An antibody Fv against the active-site face of an NrdH-redoxin

The target is an NrdH-redoxin from Hahellaceae, and the sequence used here may be one domain of it. Proteins of this family are small thioredoxin-fold electron carriers that serve ribonucleotide reductase. The binder is an antibody Fv, a VH paired with a VL. Every structure and every outcome below is computed, a prediction resting on a modelled interface, and none has been measured.

Target: MKKLCFIVLAIVAYQHWDTVQELLRPPPAMAADPGEVILFATSWCGYCAQTRSLLEREGIDYLEYDIETSAEGLEKFKALGGRGVPVLQVDNSVVYGYSERKMKALLFQ

Starting Fv, VH then VL: VH: EVQLVESGGGLVQPGGSLRLSCAASGYTFSDYFIHWVRQAPGKGLEWVGMIYVGDGDTRFNPNFKDRFTISADTSKNTAYLQMNSLRAEDTAVYYCATSFDDTRALDYWGQGTLVTVSS VL: DIQMTQSPSSLSASVGDRVTITCKSSQSIYSYVYGKDALAWYQQKPGKAPKLLIYWASTLQSGVPSRFSGSGSGTDFTLTISSLQPEDFATYYCQQSLKIPATFGQGTKVEIK

Folding the sequences together gives this model.
Amino acid sequence: MKKLCFIVLAIVAYQHWDTVQELLRPPPAMAADPGEVILFATSWCGYCAQTRSLLEREGIDYLEYDIETSAEGLEKFKALGGRGVPVLQVDNSVVYGYSERKMKALLFQ
Amino acid sequence: EVQLVESGGGLVQPGGSLRLSCAASGYTFSDYFIHWVRQAPGKGLEWVGMIYVGDGDTRFNPNFKDRFTISADTSKNTAYLQMNSLRAEDTAVYYCATSFDDTRALDYWGQGTLVTVSS
Amino acid sequence: DIQMTQSPSSLSASVGDRVTITCKSSQSIYSYVYGKDALAWYQQKPGKAPKLLIYWASTLQSGVPSRFSGSGSGTDFTLTISSLQPEDFATYYCQQSLKIPATFGQGTKVEIK
Repeated sequence: MKKLCFIVLAIVAYQHWDTVQELLRPPPAMAADPGEVILFATSWCGYCAQTRSLLEREGIDYLEYDIETSAEGLEKFKALGGRGVPVLQVDNSVVYGYSERKMKALLFQ
Repeated sequence: EVQLVESGGGLVQPGGSLRLSCAASGYTFSDYFIHWVRQAPGKGLEWVGMIYVGDGDTRFNPNFKDRFTISADTSKNTAYLQMNSLRAEDTAVYYCATSFDDTRALDYWGQGTLVTVSS
Repeated sequence: DIQMTQSPSSLSASVGDRVTITCKSSQSIYSYVYGKDALAWYQQKPGKAPKLLIYWASTLQSGVPSRFSGSGSGTDFTLTISSLQPEDFATYYCQQSLKIPATFGQGTKVEIK
């Protein structure tokens, strides 16, 4: 009796695999339309490392400039009015300094 | 009081592997970088790499990237240097060190552990 | 890589002498982000780990005697010991931390006459 119920439940789950997958599907990540995501950072910066971890954990593709070794990165950083690191640019919007809340808000509008 | 204690050094054959440990105390381990620096007998200091403990982000001296990995276990307040494919030129005292906030330097060092790679 | 070259390789001096050690980087190590040069000085005594003396070229680490000072900018840096003491017998290293890999000078051994 119990073995037969398990087999029937397994068959029903397999036959409705699309439905089972839909029920087990994690909520879609709030799709940011991150267009261009740029991280301005330095190598020994702990908050910069935390920002990388956030972006990588959320599956966000990004370009990183080390503004101490990249002339292009430094020029863009200054143009954004950057004064310290990290600076995260998403399209035309910018988060100055580390704030997971502000960064997520920008990435997943 | 900040303390770093290395362990796991010893004698190993060429081509062998060894894992060094760096046990940390006296500060919030996950908030800062741990660096590995080595010194061959009678020689100067060579930076091996670093890990931001809180997220596992690593940076390496390119000379070691293919053979060495750095990791950390926050539950044990311990960082690790995994060394593979060891060569005679890897014989050195290996130090771990912290870098705190805005010093941009190696604030505190352990006393080192000797690794000898010899046939 | 940024090469760090120290001078002299060794020196002998008497207690009370003013000692100067120089460090030259192969390129600028100035950080525009922090407005400072990413240069540190370390002291290492035989059989011991290095000890941080100076960071950001001229900032004295806590607990380091005030006879130690750092100066310089760009590519040329100096560690000065204003009045050498017997406990200052050691090897001194400079280090840049602007560019990965961080690199050290070859060291300067200071011997007390």

Residues are numbered sequentially along each chain, not by an antibody scheme. The site surrounds the target's Cys45-Gly46-Tyr47-Cys48 motif. Its most prominent feature is Trp44, an exposed aromatic ring that VH meets with Phe33, His35, Met50, Ser99, Arg104 and Leu106. Beside it runs a helix bearing Ala49, Gln50, Arg52 and Ser53, faced by the second heavy-chain loop. On the other side lies a loop with Ile67, Glu68 and Thr69, faced mostly by VL. Glu68 is the charged landmark there: VH Arg104 forms a salt bridge with it, and VL Ser31 a hydrogen bond. Mutations are tried one after another, each on the best design so far, called the parent sequence.

1. The first trial is VL Tyr32→Leu, in CDR-L1. Honestly, the Tyr32→Leu mutant looks like a step backward in the prediction. In the parent sequence, Tyr32 lies against the target's Leu74. Leu32 still reaches Leu74, adds contact with Glu68, and shares a backbone-to-backbone hydrogen bond with it. Elsewhere VH Asp55 gains hydrogen bonds to Ser53 and to the backbone of Gln50, and VH Arg104 gains one to Ser43. These contacts do not explain the loss; on paper the interface looks richer. Tyr32 stays.

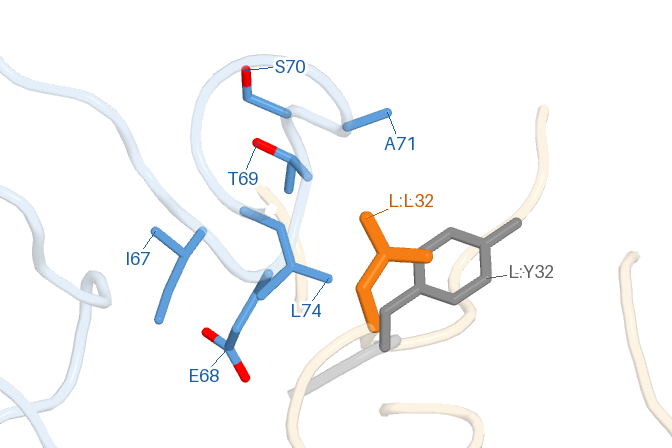
VL Tyr32→Leu, with the old side chain in gray, the new one in orange and target residues including Glu68, Ala71 and Leu74 in blue. Dashes in these pictures mark polar contacts in a single prediction; the text goes by what most predictions agree on, which may be fewer bonds.

2. Next comes VH Ala105→Asn, in CDR-H3. The Ala105→Asn change is predicted to hurt binding. Ala105 only grazes Trp44 in the parent sequence, between two neighbours, Arg104 and Leu106, that press on that ring firmly. The model cannot place Asn105 with any confidence, so its contacts are unknown. A plausible inference is that a larger, polar side chain fits poorly beside so much aromatic surface. Ala105 is kept.

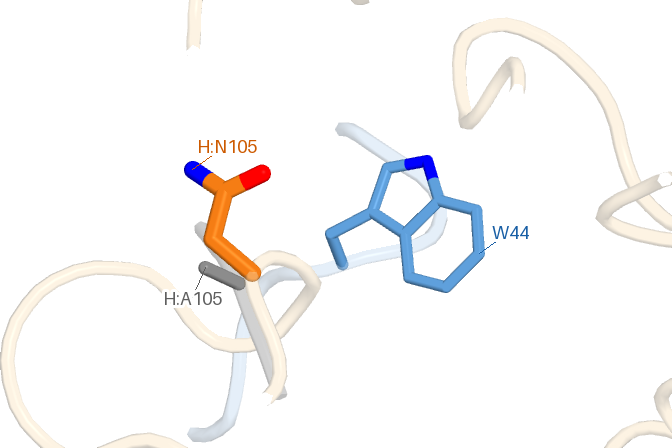
VH Ala105→Asn beside the target's Trp44.

3. The third trial is VH Tyr52→Ser, in CDR-H2. The Tyr52→Ser variant will, by prediction, lose affinity for the target. Tyr52 spreads over Gly46, Ala49 and Gln50 at the start of the target's helix and hydrogen-bonds to Gln50. Ser52 keeps only a faint touch on Ala49. The likely reason is size: serine is too small to cover the surface that the tyrosine ring covers. Tyr52 remains.

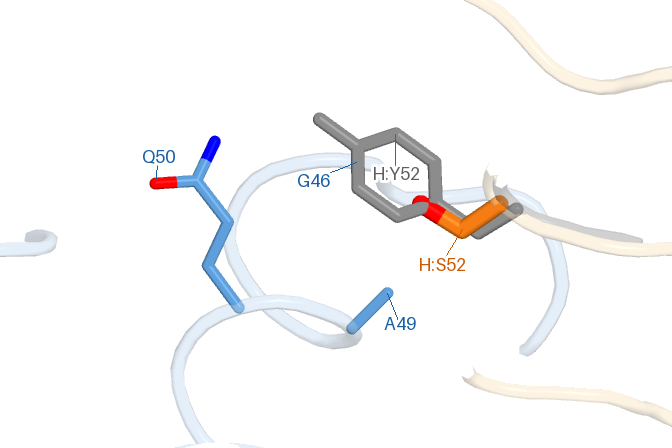
VH Tyr52→Ser over the target's Gly46, Ala49 and Gln50.

4. VH Ala105→Tyr returns to the CDR-H3 position beside Trp44. Assuming the binder acquires Ala105→Tyr, the complex with the target is expected to be less stable. An aromatic residue might seem a natural partner for Trp44, but the model finds no dependable placement for Tyr105. Asparagine and tyrosine differ greatly in character, yet both are bulkier than alanine and both are predicted to be worse, which suggests that room is limited here. The parent sequence is unchanged.

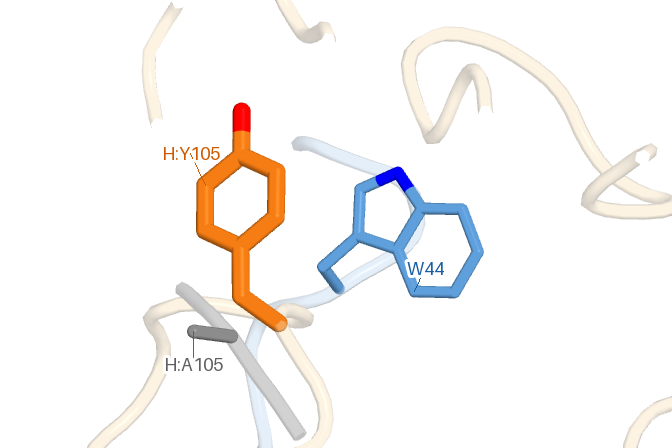
VH Ala105→Tyr beside the target's Trp44.

5. VL Val33→Phe alters the centre of CDR-L1. Binding verdict, Val33→Phe in the binder: improved, by prediction. Val33 touches Thr42, Ile67 and Glu68. Phe33 keeps all three and extends to Phe77 and Arg83, so the likely gain is a larger hydrophobic surface against Ile67 and Phe77. VH Asp55 and Arg104 also pick up the hydrogen bonds seen in the first trial; since that variant was predicted to be worse, those bonds alone do not secure a gain. VL Tyr32 moves off Leu74, and VL Ile100 loses Ser43. Phe33 is carried forward.

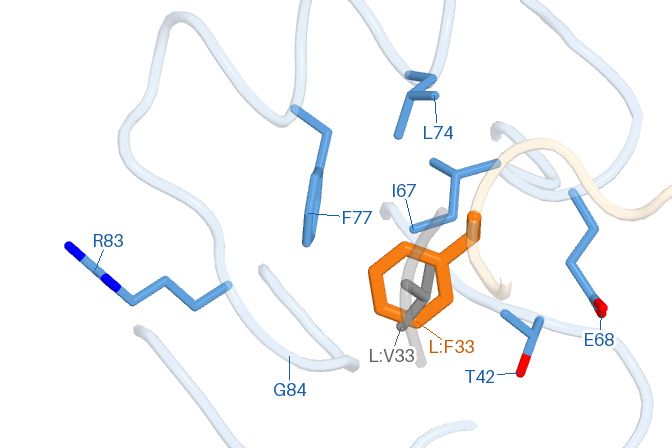
VL Val33→Phe among the target's Thr42, Ile67, Glu68, Phe77 and Arg83.

6. VL Ser97→Gly is a CDR-L3 mutation at the edge of Trp44. Honestly, the Ser97→Gly mutant looks like a wash, as far as the model can tell. Ser97 rests on Trp44, while Gly97, with no side chain, scarcely meets it. VH Met50 also loses its contact with Trp44, VH Arg104 its hydrogen bond to Ser43, and VL Phe33 its contact with Thr42. That so many losses leave the prediction level is not explained by the contacts; perhaps each is worth little. Ser97 stays.

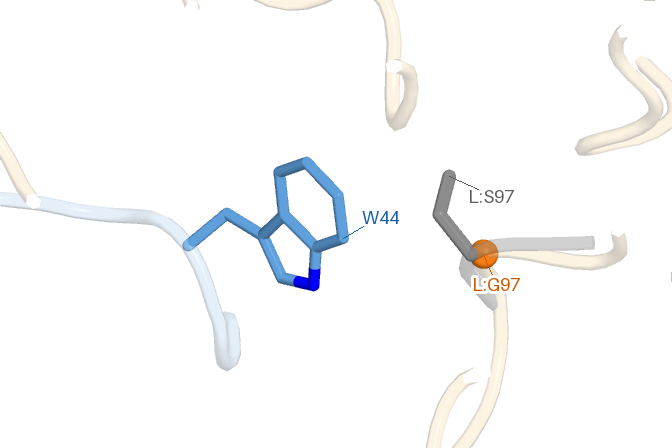
VL Ser97→Gly at the target's Trp44.

7. VL Tyr32→Leu is tried again, now beside Phe33. The Tyr32→Leu change is predicted to help binding. In this parent sequence Tyr32 already has a backbone-to-backbone hydrogen bond with Glu68 and packs against Glu68, Thr69, Ser70 and Ala71. Leu32 keeps that bond and all of those contacts except Ser70. VL Ile100 regains Ser43, and VL Phe33 gives up Thr42. The contacts change too little to explain the gain. The same mutation was predicted to be harmful next to Val33, so its value appears to depend on its neighbour. Leu32 is carried forward.

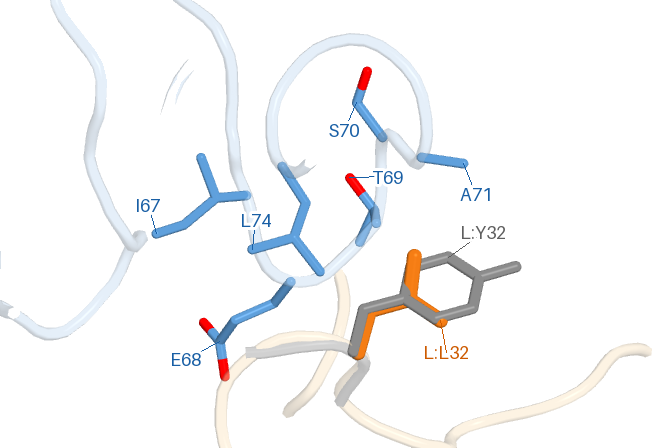
VL Tyr32→Leu in the Phe33 background, near the target's Glu68, Thr69, Ser70 and Ala71.

8. VH Arg59→Ala removes a positive charge from CDR-H2. The Arg59→Ala variant will, by prediction, keep the affinity of the parent sequence. Arg59 sits close to the target's Arg52, and two like charges should repel. Ala59 ends that conflict but makes no steady contact of its own. The inference is that the repulsion costs little in this setting. Arg59 remains, tolerated rather than useful as far as the contacts show.

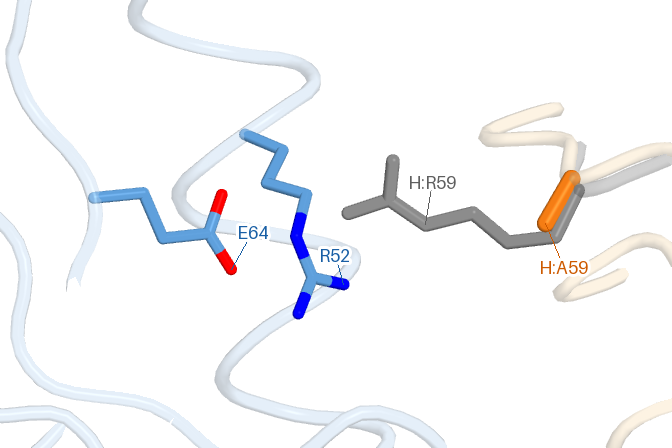
VH Arg59→Ala near the target's Arg52 and Glu64.

9. VH Ser99→Val is a CDR-H3 mutation facing Trp44. Assuming the binder acquires Ser99→Val, the complex with the target is expected to be about as stable as before. Ser99 packs against Trp44, and Val99 does the same. Valine is the more hydrophobic of the two, which might be thought to favor an aromatic partner, but the prediction shows no clear benefit. The simplest inference is that the contact itself matters more here than the polarity of the side chain. Ser99 is retained.

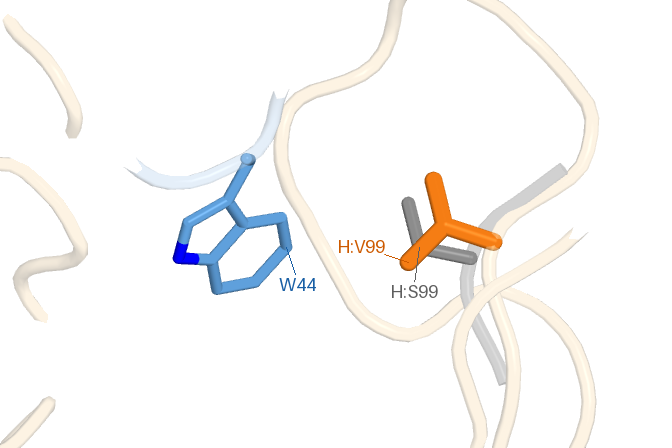
VH Ser99→Val against the target's Trp44.

10. VH Asp55→Asn swaps a charged side chain in CDR-H2 for its neutral relative. Binding verdict, Asp55→Asn in the binder: steady, by prediction. Asp55 packs on Gln50 and Ser53, and its side chain hydrogen-bonds to Ser53 and to the backbone of Gln50. Asn55 keeps the packing but has a single hydrogen bond, to the backbone of Ala49. Similar size and continued polarity probably explain the tolerance, and the negative charge seems not to be essential. Asp55 stays.

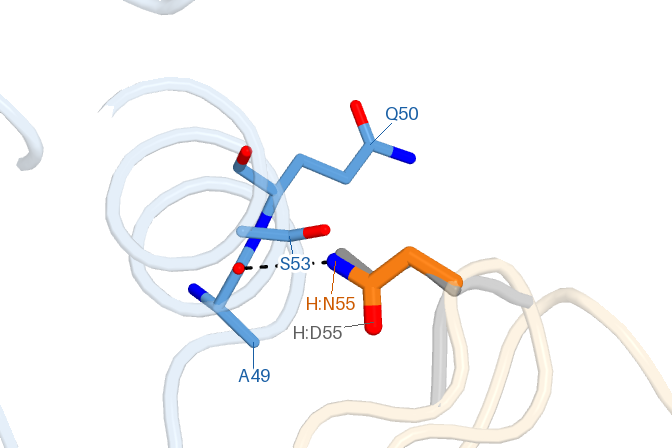
VH Asp55→Asn at the target's Ala49, Gln50 and Ser53.

11. VL Ile100→Thr lies in CDR-L3, near the target's Ser43. Honestly, the Ile100→Thr mutant looks like a wash, again only in prediction. Ile100 packs on Ser43, whereas the smaller Thr100 just brushes it. Because Ser43 is itself small and polar, it probably offers a hydrophobic side chain little to gain, and weakening the contact costs nothing visible. Ile100 is kept.

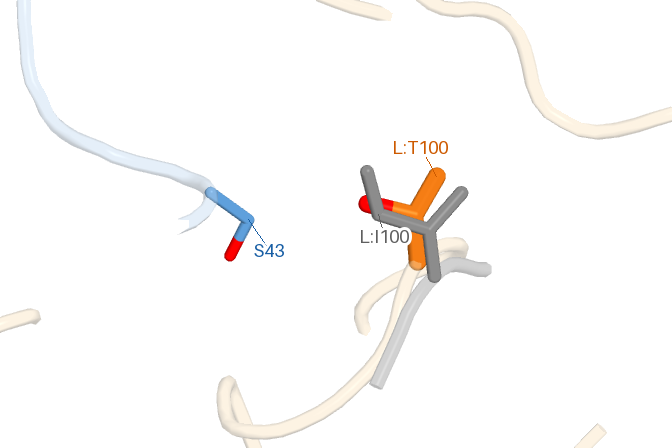
VL Ile100→Thr near the target's Ser43.

12. VH Asp57→His changes the CDR-H2 residue that lies between two opposite charges on the target's helix. The Asp57→His change is predicted to help binding. Asp57 packs on Ala49 and forms a salt bridge with Arg52, but it also sits near Glu56, a like charge. His57 gives up the salt bridge, still packs on Ala49, adds packing on Arg52 and hydrogen-bonds to Glu56. A reasonable inference is that replacing repulsion from Glu56 with a hydrogen bond outweighs the lost salt bridge. His57 is carried forward.

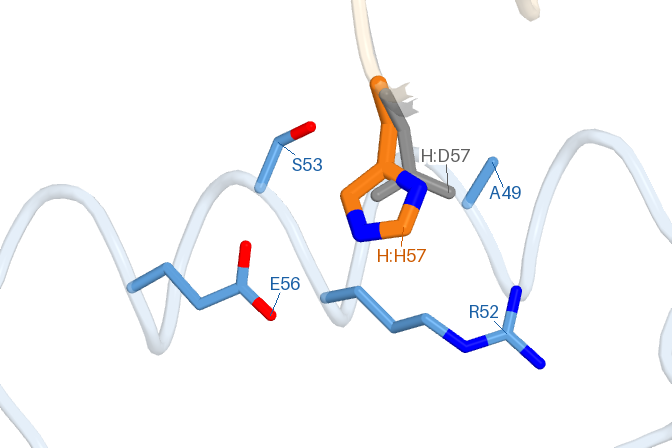
VH Asp57→His among the target's Ala49, Arg52, Ser53 and Glu56.

13. VL Ser31→Arg puts a long, positively charged side chain in CDR-L1, opposite Glu68. The Ser31→Arg variant will, by prediction, lose affinity for the target, and by a large margin. Ser31 packs on Glu68 and hydrogen-bonds to it. Opposite charges should attract, yet the model gives no trustworthy position for Arg31. Size is the likelier problem: serine fits closely here, and arginine is far bulkier. Ser31 stays.

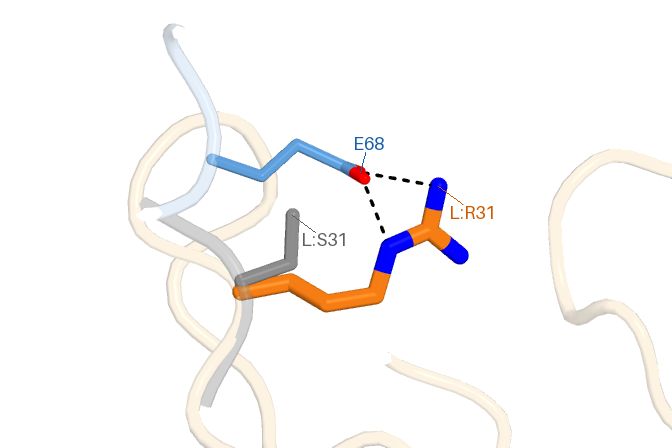
VL Ser31→Arg opposite the target's Glu68.

14. VL Ser31→Tyr tests an uncharged but bulky side chain at the same place. Assuming the binder acquires Ser31→Tyr, the complex with the target is expected to be much less stable. The compact contact and hydrogen bond that Ser31 makes with Glu68 are again replaced by a side chain the model cannot place reliably. Arginine and tyrosine share size rather than charge, which supports the inference that this spot has little room. The parent sequence keeps Ser31.

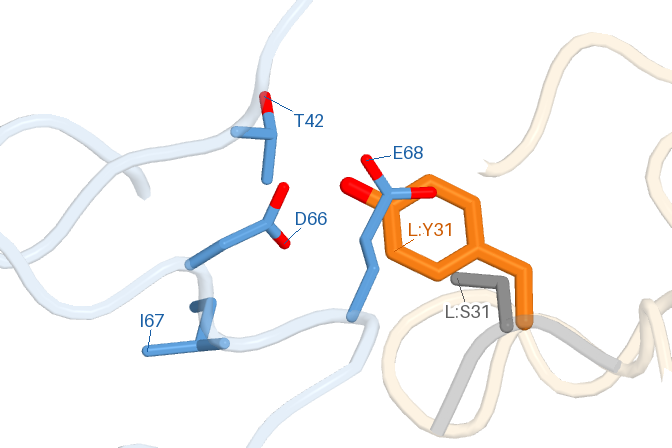
VL Ser31→Tyr near the target's Thr42, Asp66, Ile67 and Glu68.

The best design is therefore the parent sequence from trial 12, which carries VL Val33→Phe, VL Tyr32→Leu and VH Asp57→His. It is predicted to bind far better than the starting Fv, and its modelled interface is confident.

Final Fv, VH then VL: VH: EVQLVESGGGLVQPGGSLRLSCAASGYTFSDYFIHWVRQAPGKGLEWVGMIYVGDGHTRFNPNFKDRFTISADTSKNTAYLQMNSLRAEDTAVYYCATSFDDTRALDYWGQGTLVTVSS VL: DIQMTQSPSSLSASVGDRVTITCKSSQSIYSLFYGKDALAWYQQKPGKAPKLLIYWASTLQSGVPSRFSGSGSGTDFTLTISSLQPEDFATYYCQQSLKIPATFGQGTKVEIK

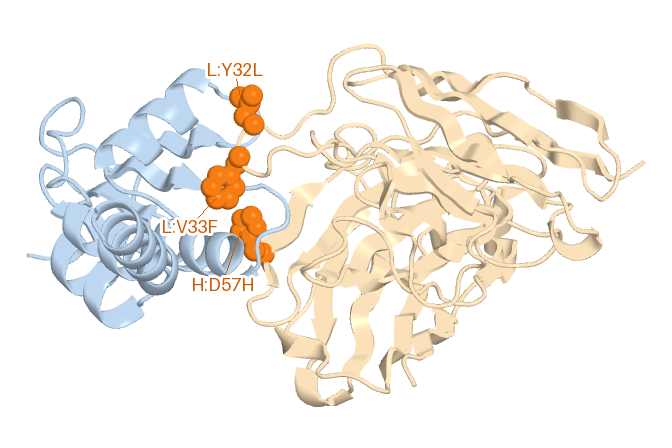
The whole final complex, with the target in pale blue, the binder in pale orange and the changed side chains VL Leu32, VL Phe33 and VH His57 as orange spheres.

What this target wants from a binder, as far as the predictions go, is a close fit on three surfaces. Around Trp44 they favor the VH cluster of Phe33, His35, Met50, Arg104 and Leu106, with a small residue at VH 105, where both larger replacements are disfavored. VH Ser99 and VL Ser97 also touch the ring, but their identity appears flexible.

Along the helix, the predictions favor a broad aromatic side chain at VH 52, to cover Gly46, Ala49 and Gln50, and a polar one at VH 55, charged or not. At VH 57, histidine is favored over aspartate, probably because Glu56 makes a negative charge unwelcome. VH Arg59 can be lost without evident cost.

At the Glu68 loop, the predictions favor a large hydrophobic residue at VL 33, reaching Ile67 and Phe77. Leucine at VL 32 is favored only once Phe33 is present, so the two are best considered together. VL 31 should stay small and able to hydrogen-bond with Glu68; bulk there is the most heavily penalized change, even when its charge is complementary. The broader caution is that counting contacts can mislead: some variants gain them and are predicted to be worse, while others lose them at no apparent cost.